# Reading side-chain changes in a minibinder against a Gulosibacter hydrolase

The target is an HAD-IA family hydrolase from Gulosibacter: MLDLTVSGLLLDMDGTLVDSNALVEKIWQEFAHRHGLELASILEVSHGRPSIDTVREFLPDADAATHWEERNWIEAQGLASTDGVVEIPGAAEFMTRVDALGIPVSIVTSAPRDLAIKRFDAAGVPFPANAITADDITTGKPDPQPFALGAQLLGLPAGVCAAFEDSGAGLNSARGAGCAAVVVGSYDGPETIGLPRISNWDAVGLESAGEAFRVFTASEA

The starting design is a 93-residue minibinder: GDEDNYGYLSIDATRKNGEKIKLTINADEGGTNYYFFYKSDKEDKFYKLTVDGDDYTIKEIDDTDADSFNFADKTPSEFDDKVVDVIKDFLDI

The two are predicted to dock like this:
Amino acid sequence: MLDLTVSGLLLDMDGTLVDSNALVEKIWQEFAHRHGLELASILEVSHGRPSIDTVREFLPDADAATHWEERNWIEAQGLASTDGVVEIPGAAEFMTRVDALGIPVSIVTSAPRDLAIKRFDAAGVPFPANAITADDITTGKPDPQPFALGAQLLGLPAGVCAAFEDSGAGLNSARGAGCAAVVVGSYDGPETIGLPRISNWDAVGLESAGEAFRVFTASEA
Amino acid sequence: GDEDNYGYLSIDATRKNGEKIKLTINADEGGTNYYFFYKSDKEDKFYKLTVDGDDYTIKEIDDTDADSFNFADKTPSEFDDKVVDVIKDFLDI
Repeated sequence: MLDLTVSGLLLDMDGTLVDSNALVEKIWQEFAHRHGLELASILEVSHGRPSIDTVREFLPDADAATHWEERNWIEAQGLASTDGVVEIPGAAEFMTRVDALGIPVSIVTSAPRDLAIKRFDAAGVPFPANAITADDITTGKPDPQPFALGAQLLGLPAGVCAAFEDSGAGLNSARGAGCAAVVVGSYDGPETIGLPRISNWDAVGLESAGEAFRVFTASEA
Repeated sequence: GDEDNYGYLSIDATRKNGEKIKLTINADEGGTNYYFFYKSDKEDKFYKLTVDGDDYTIKEIDDTDADSFNFADKTPSEFDDKVVDVIKDFLDI
């Protein structure tokens, strides 16, 4: 259930607006093939974790050089390709509506700016004028800094911004900054308790509410 | 080069003595430590470079310390050119 009145939006990229799961799965499939591993086992633990942790877990007898080389290869594949990158359902239309209503909006992503632009392009999601990327931060999620910088970029107090996130670290970052946090997707860790949730953007409505904006699920309108 | 490398830089190089190496450089989250290793026919070794103002300190580290390293999210295009030059000078590239 979502029904908020806010002055601005702070939006995560991966898992929130852009879906790179197919690309990530292809990369892990090749990793699994190269090492004689079961893809299903890898995918059970890899979501939301640094790739180096998964590499260490599945290659426990390998040395540090091997762990580094495999981690770096995995990241290079994700940077080199946008194969299978698509919008989270409804994200492109949502971002078009945000622009049409003049709603202050910033991306808040842990990804480098160039990668963020490539992924938005591949997914067909409009990239807004404002974004906080890896280039802008010194302390990443779950630290509040990324979302605090997002609110600052919009010239708004964090307490009047809605922040949309799919991960525990991102939700903690947004809440720590004072944002109204909204869960996107199926993540159900302890960080999600008491927070509104959307499955995707298809059912999300936007309307002006005086000088602010109402963001709500269509079934609640 | 591959300017889109996420959190690392990889360089194929030849040392002044003619030895060919593959050098990999990664930064930590704080941006003040850099970890690098190289592979050659002779040896594989890991190092930590610490930046403190204009002071650059390089220390050899063992496999256990290297294997506990947390990788940065920055791209190689965001690496300080001076850091790369210091590492190349250390390795006689």

The site spans helical residues of the target, including Arg56 and a stretch from Ala64 to Ala80, and loop residues such as Asp63, Pro112, Ile137 and Lys141. Every structure and outcome here is a computed prediction, with no experimental check.

Each design changes the binder in the best design so far and is compared with it. At first that is the starting design, which cannot be placed reliably on the target.

## Asn26 to Leu, Phe71 to Trp

What follows from changing Asn26 to Leu in the binder's second strand and Phe71 to Trp in a loop? Predicted binding is weaker. One change removes a polar amide and the other enlarges a ring, but with no reliable pose, contacts cannot explain the result.

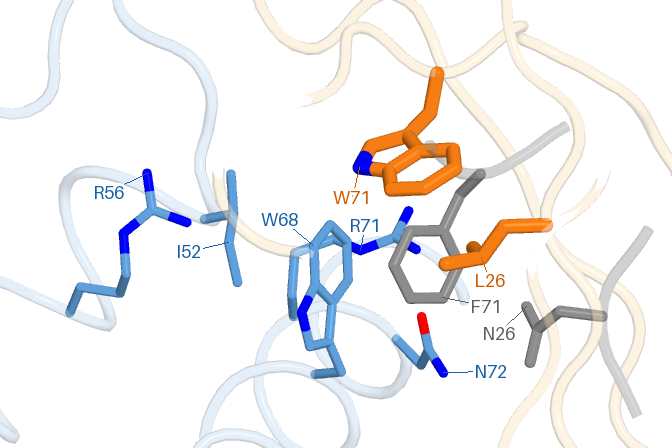
Asn26 to Leu and Phe71 to Trp, with old side chains gray, new ones orange, and target Ile52, Arg56, Trp68, Arg71 and Asn72 blue. Here and below, any dashes link polar atoms that lie close in one sampled model; only those that persist from model to model count as bonds in the text.

## Tyr6 to Glu, Ser68 to Tyr

How does the binder fare with Tyr6 to Glu and Ser68 to Tyr? It is predicted to bind more weakly. One loop trades a ring for a charge, another gains a ring, and the placement stays uncertain.

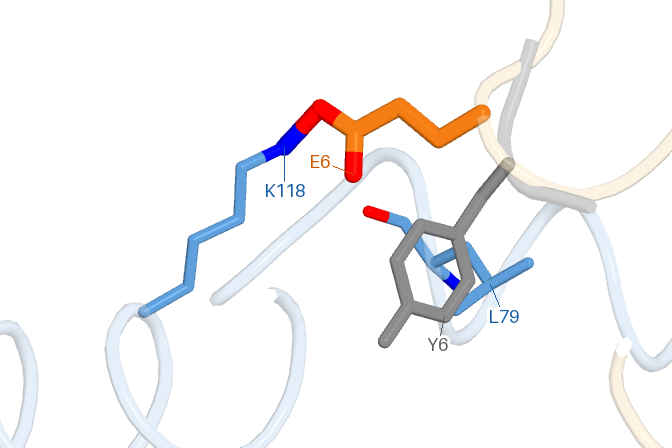
Tyr6 to Glu, overlaid beside target Leu79 and Lys118.

## Asn26 to Arg, Ala66 to Val

What about Asn26 to Arg with Ala66 to Val? This pair weakens predicted binding. It adds positive charge to the second strand and nonpolar bulk to a loop, without defining an interface.

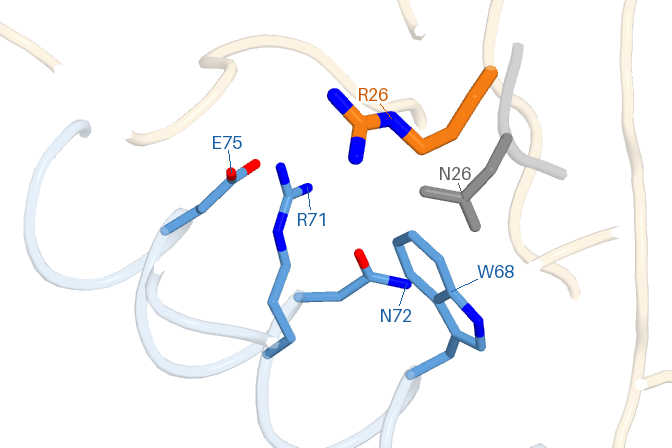
Asn26 to Arg, with target Trp68, Arg71, Asn72 and Glu75.

## Lys39 to Tyr

Does Lys39 to Tyr, in the third strand, make a difference? Yes, predicted binding is weaker. The lone change suggests that a flexible, positive side chain suits this position better than tyrosine's ring, though neither pose is dependable enough to show why.

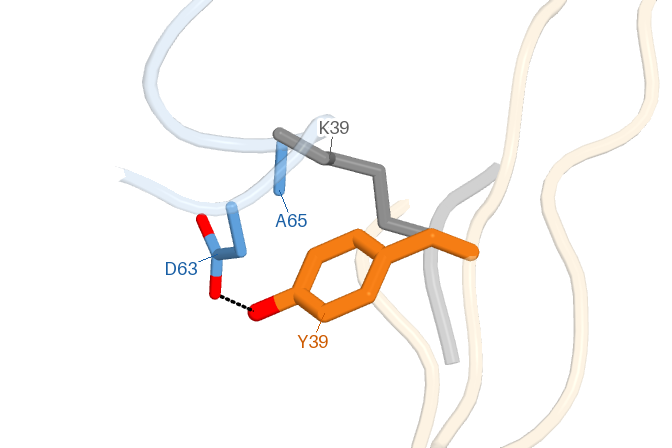
Lys39 to Tyr, overlaid beside target Asp63 and Ala65.

## Tyr8 to Phe, Asp63 to Lys

What do the loop changes Tyr8 to Phe and Asp63 to Lys bring? They give weaker predicted binding. The binder loses a hydroxyl and reverses a charge, and its contacts remain unresolved.

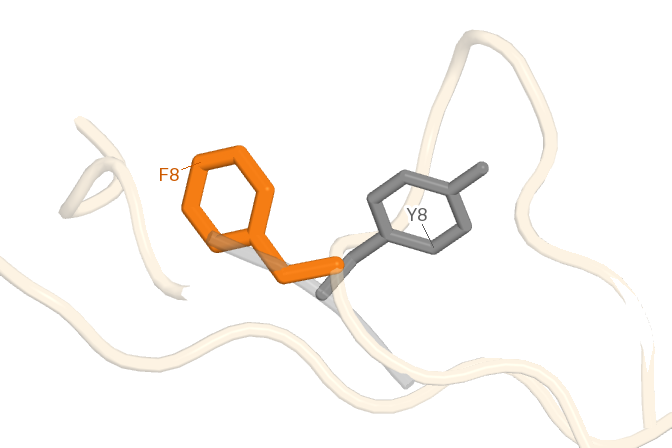
Tyr8 to Phe in overlay, with no target residue near enough to draw.

## Phe36 to Asp, Ala66 to Leu

Where do Phe36 to Asp and Ala66 to Leu lead? Modelled binding is weaker. Aspartate is generally a poor strand former and may unsettle the third strand, but there are no trustworthy contacts, and neither change is tested alone.

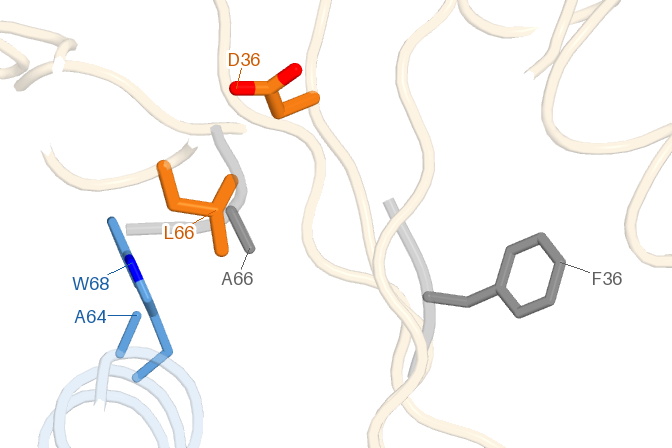
Phe36 to Asp and Ala66 to Leu, with target Ala64 and Trp68.

## Phe37 to Asn

What is the effect of Phe37 to Asn on its own? Predicted binding weakens. The third strand may need this broad nonpolar surface, although the uncertain poses identify no partner for it.

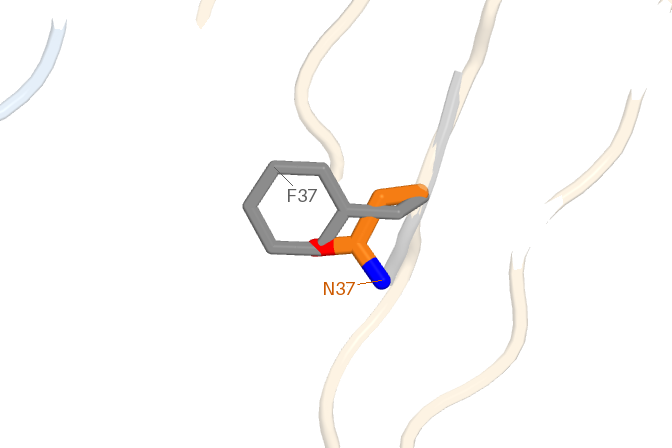
Phe37 to Asn in overlay, with no target residue within drawing range.

## Tyr8 to Phe, Asp63 to Glu

What if Tyr8 to Phe comes with Asp63 to Glu? Predicted binding is about the same, the pose is still unsettled, and the starting design stays. The earlier Phe8 design differs only in having lysine at binder position 63, so a negative charge there seems preferable to a positive one.

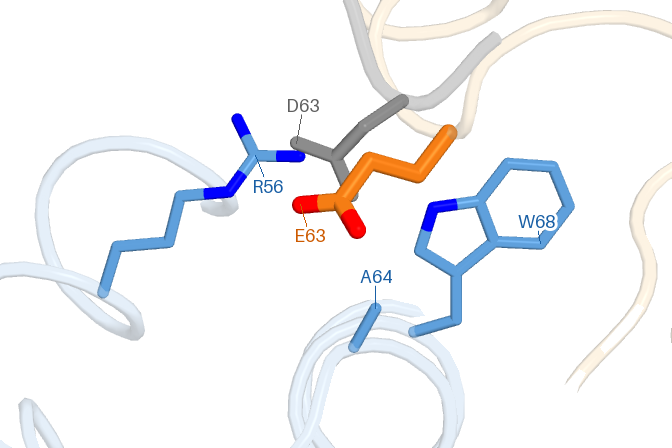
Asp63 to Glu, overlaid beside target Arg56, Ala64 and Trp68.

## Tyr6 to Leu, Glu78 to Leu

How do Tyr6 to Leu and Glu78 to Leu compare with the start? The computed binding is weaker. Both loop positions become purely aliphatic, and no credible pose emerges to explain the difference.

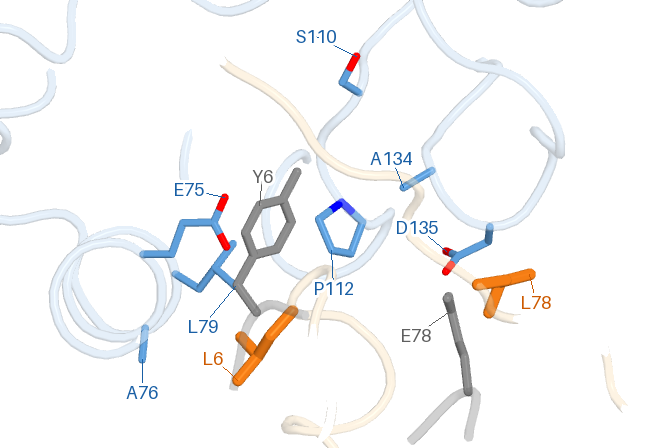
Tyr6 to Leu and Glu78 to Leu, with target residues including Ala76, Leu79, Pro112 and Ala134.

## Asp44 to Val

What does Asp44 to Val do in the fourth strand? Predicted binding is much stronger. The binder now takes a well-defined pose, with Val44 resting against target Asp63 and Ala65.

The old aspartate would plausibly be repelled by target Asp63 and offer little to the methyl group of target Ala65. Valine is uncharged, nonpolar and at home in a strand. This becomes the best design so far, and Val44 carries forward.

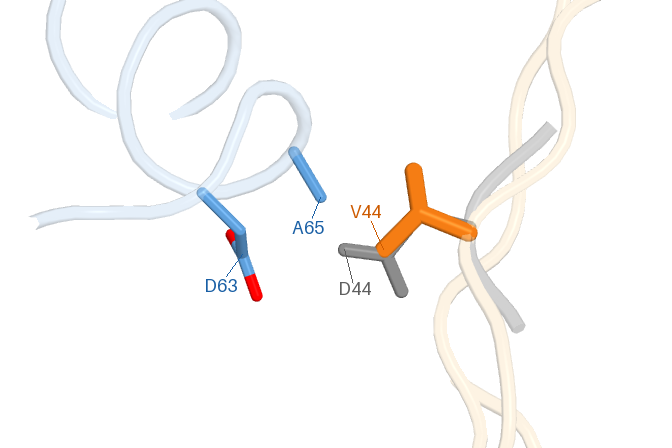
Asp44 to Val, overlaid beside target Asp63 and Ala65.

## Glu29 to Ile, Ala66 to Ile

What comes of two loop changes, Glu29 to Ile and Ala66 to Ile? Predicted binding is stronger. Glu29 has no lasting partner, whereas Ile29 lies against target Ala134 and Ile137. Ile66 meets target Trp68 as the alanine does, but with a larger side chain.

The pose also shifts. The backbone of binder Asp63 gains a hydrogen bond to target Arg56, while binder Ser68 and Phe69 reach target Trp68 and Lys141, respectively. Binder Lys22, Lys39 and Phe71 give up their respective packing against target Glu69, Asp63 and Glu75.

Better nonpolar matching is a likely reason for the gain, though neither change can take sole credit. Both isoleucines join Val44 in the best design so far.

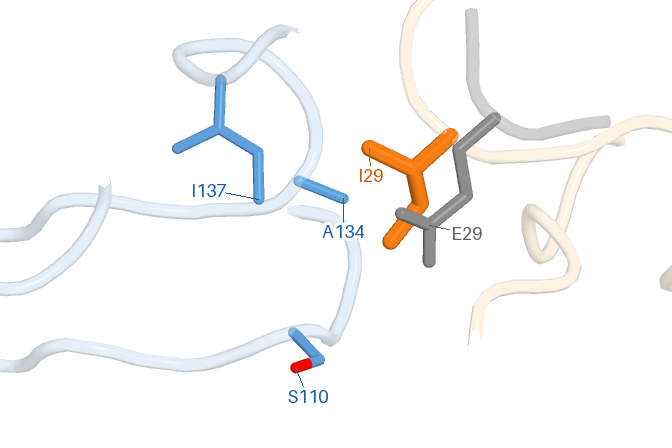
Glu29 to Ile, with target Ser110, Ala134 and Ile137.

## Phe46 to Trp, Asp63 to Leu

How does the interface respond to Phe46 to Trp and Asp63 to Leu? Predicted binding is much weaker, and the pose becomes unreliable. Beforehand, both residues sit against target Ala64 and Trp68. Binder Asp63 also forms a salt bridge with target Arg56 and a hydrogen bond to Trp68, which leucine's side chain cannot do. The larger ring on the fourth strand may add crowding.

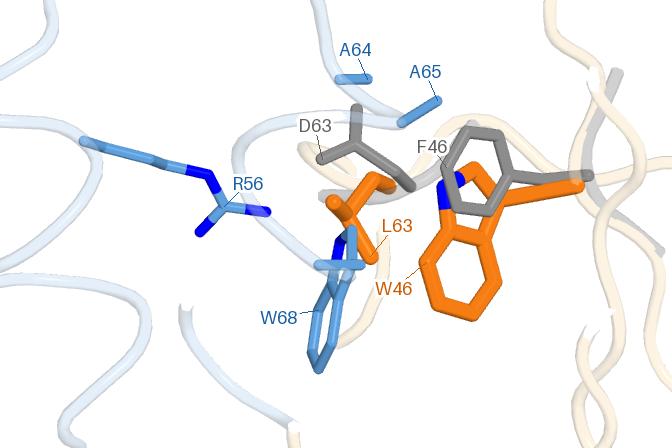
Phe46 to Trp and Asp63 to Leu, overlaid beside target Arg56, Ala64, Ala65 and Trp68.

## Asp63 to Leu, Phe71 to Trp

And if Asp63 to Leu is paired with Phe71 to Trp? Binding is again predicted to be much weaker, with no clear placement. The original Phe71 lies against target Trp68 and Arg71, where tryptophan might fit poorly. Losing the aspartate is the shared suspect in these two designs, though it is not isolated.

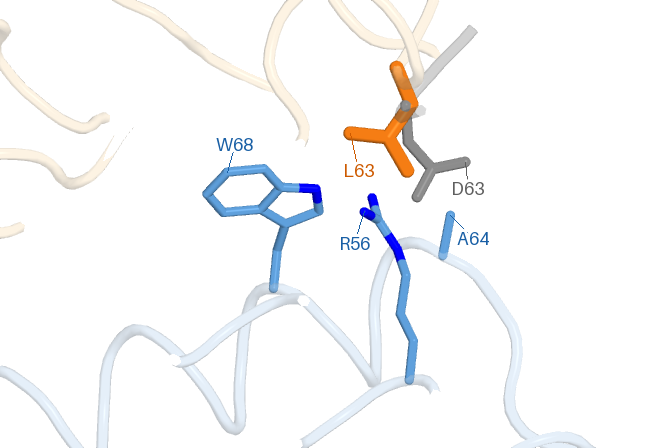
Asp63 to Leu, with target Arg56, Ala64 and Trp68.

## Asn5 to Phe, Gly30 to Pro

What happens at the rim with Asn5 to Phe and Gly30 to Pro? The result is weaker predicted binding. Asn5 grazes target Ala76, while Phe5 finds no steady partner. Gly30 brushes target Ile137 and Thr138, and Pro30 only the latter. Binder Asn70 also loses its hold on target Gly140 and Lys141, suggesting that changes at the edge can disturb other loops.

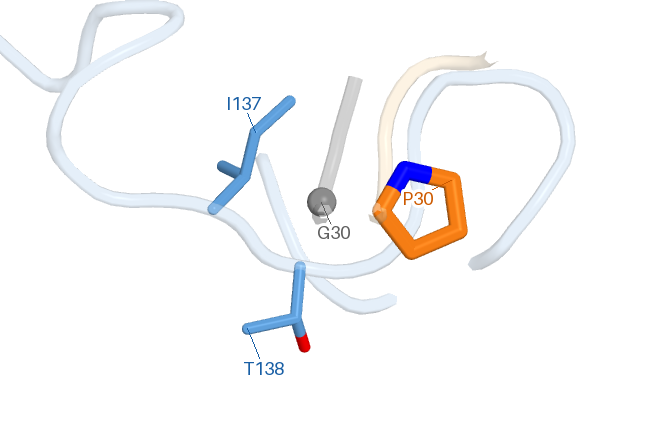
Gly30 to Pro, with target Ile137 and Thr138.

## Phe69 to Tyr, Phe71 to Tyr

Do the hydroxyls added by Phe69 to Tyr and Phe71 to Tyr matter? They do: predicted binding is weaker. Binder residue 69 leaves target Lys141 and Ala169 for Pro50. Residue 71 exchanges packing against target Trp68 and Arg71 for glancing contact with Arg71, Glu75, Ser110 and Ala111.

Among other shifts, binder Lys22 gains a salt bridge to target Glu69, but hydrogen bonds to target Arg56 and Lys141 are lost. The polar ring tips may force this loop to sit differently.

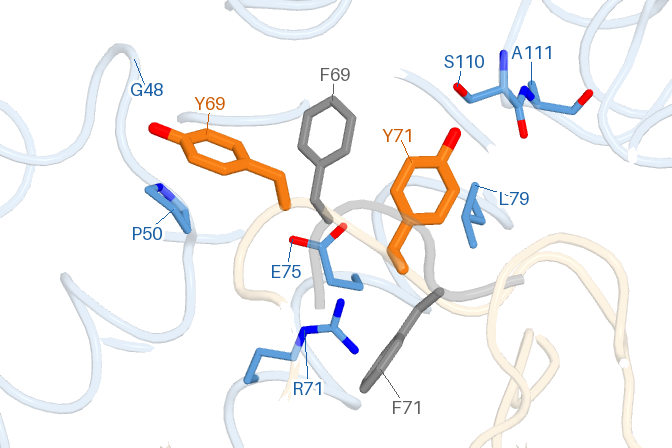
Phe69 to Tyr and Phe71 to Tyr, with target residues including Pro50, Arg71, Glu75 and Ser110.

## Tyr6 to Phe, Phe71 to Asp

What is the net effect of Tyr6 to Phe and Phe71 to Asp? Modelled binding comes out weaker. Phe6 keeps target Leu79 and Ala80 and adds Ala76. Asp71 forms a salt bridge with target Arg71 but no longer reaches Trp68, and binder Ser68 and Asn70 lose contacts too. The new charge pair apparently does not make up for the lost packing.

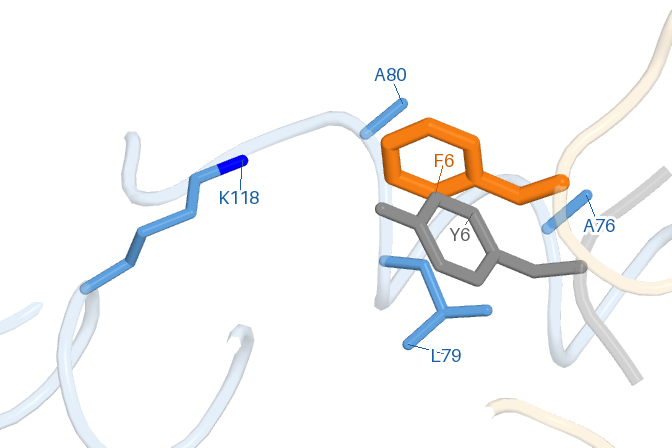
Tyr6 to Phe, with target Ala76, Leu79, Ala80 and Lys118.

## Phe37 to Lys, Asp63 to Trp

How does a design with Phe37 to Lys and Asp63 to Trp fare? Its predicted binding is much weaker, and it has no dependable pose. Phe37 covers target Ala65, Trp68 and Glu69, a role for which lysine lacks the flat surface. Tryptophan cannot replace the aspartate's salt bridge to target Arg56. Either change, or both, could be responsible.

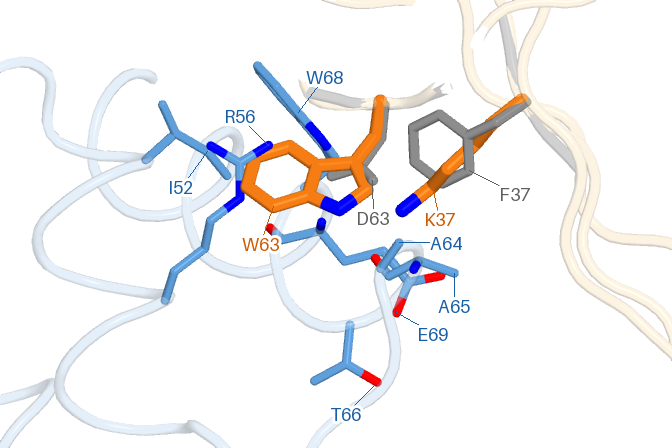
Phe37 to Lys and Asp63 to Trp, overlaid beside target residues including Arg56, Ala65, Trp68 and Glu69.

## Asp63 to Asn, Asn70 to Ser

What about the polar changes Asp63 to Asn and Asn70 to Ser? Predicted binding is much weaker. Asn63 still lies against target Ala64 and Trp68 and hydrogen bonds to Arg56 and Trp68, but the salt bridge and backbone hydrogen bond to Arg56 are gone.

The shorter Ser70 loses Asn70's contact with target Gly140 and its hydrogen bond to the Lys141 backbone. Binder Ile29 and Phe69 also lose packing. Charge at position 63 and reach at position 70 may both matter.

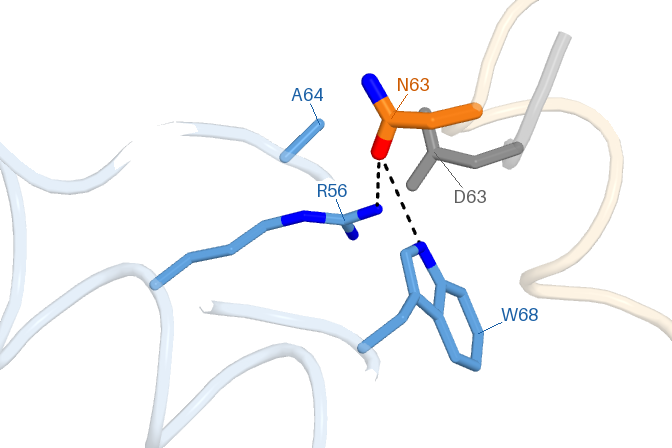
Asp63 to Asn, with target Arg56, Ala64 and Trp68.

## What this target wants from a binder

The best design overall carries Glu29 to Ile, Asp44 to Val and Ala66 to Ile. Its interface is confidently modelled, and its predicted binding is much stronger than that of the start.

Its sequence is: GDEDNYGYLSIDATRKNGEKIKLTINADIGGTNYYFFYKSDKEVKFYKLTVDGDDYTIKEIDDTDIDSFNFADKTPSEFDDKVVDVIKDFLDI

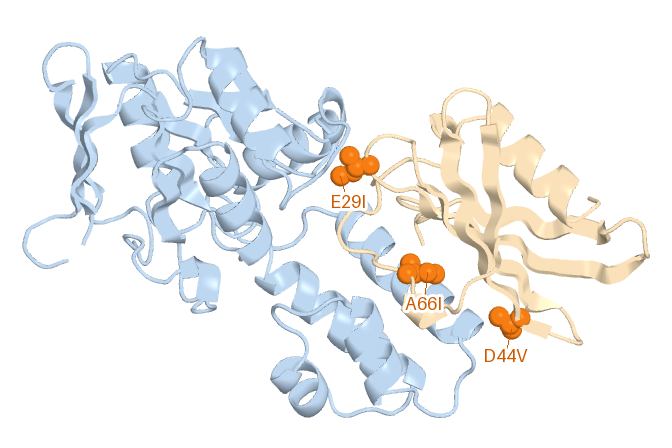
The whole complex, with the target pale blue, the binder pale orange, and side chains that differ from the start as orange spheres.

The predictions favor a largely nonpolar surround for target Trp68, supplied by binder Phe37, Phe46, Ile66 and Phe71. The clearest single preference is for valine over aspartate at binder position 44, facing target Asp63 and Ala65. Farther out, the favored design sets Ile29 against target Ala134 and Ile137, Tyr6 against target Leu79 and Ala80, and Phe69 against target Lys141 and Ala169.

Polar residues are favored where they have specific partners: binder Asp63 with target Arg56 and Trp68, binder Lys39 with target Asp63, binder Asn26 with target Asn72, and binder Asn70 with the backbone of target Lys141.

In the binder, the predictions argue against aspartate at 44, asparagine at 37 and tyrosine at 39. With less certainty, because the changes come in pairs, they also argue against removing the negative charge at 63, replacing the phenylalanines at 46, 69 or 71, or giving up the asparagines at 26 and 70.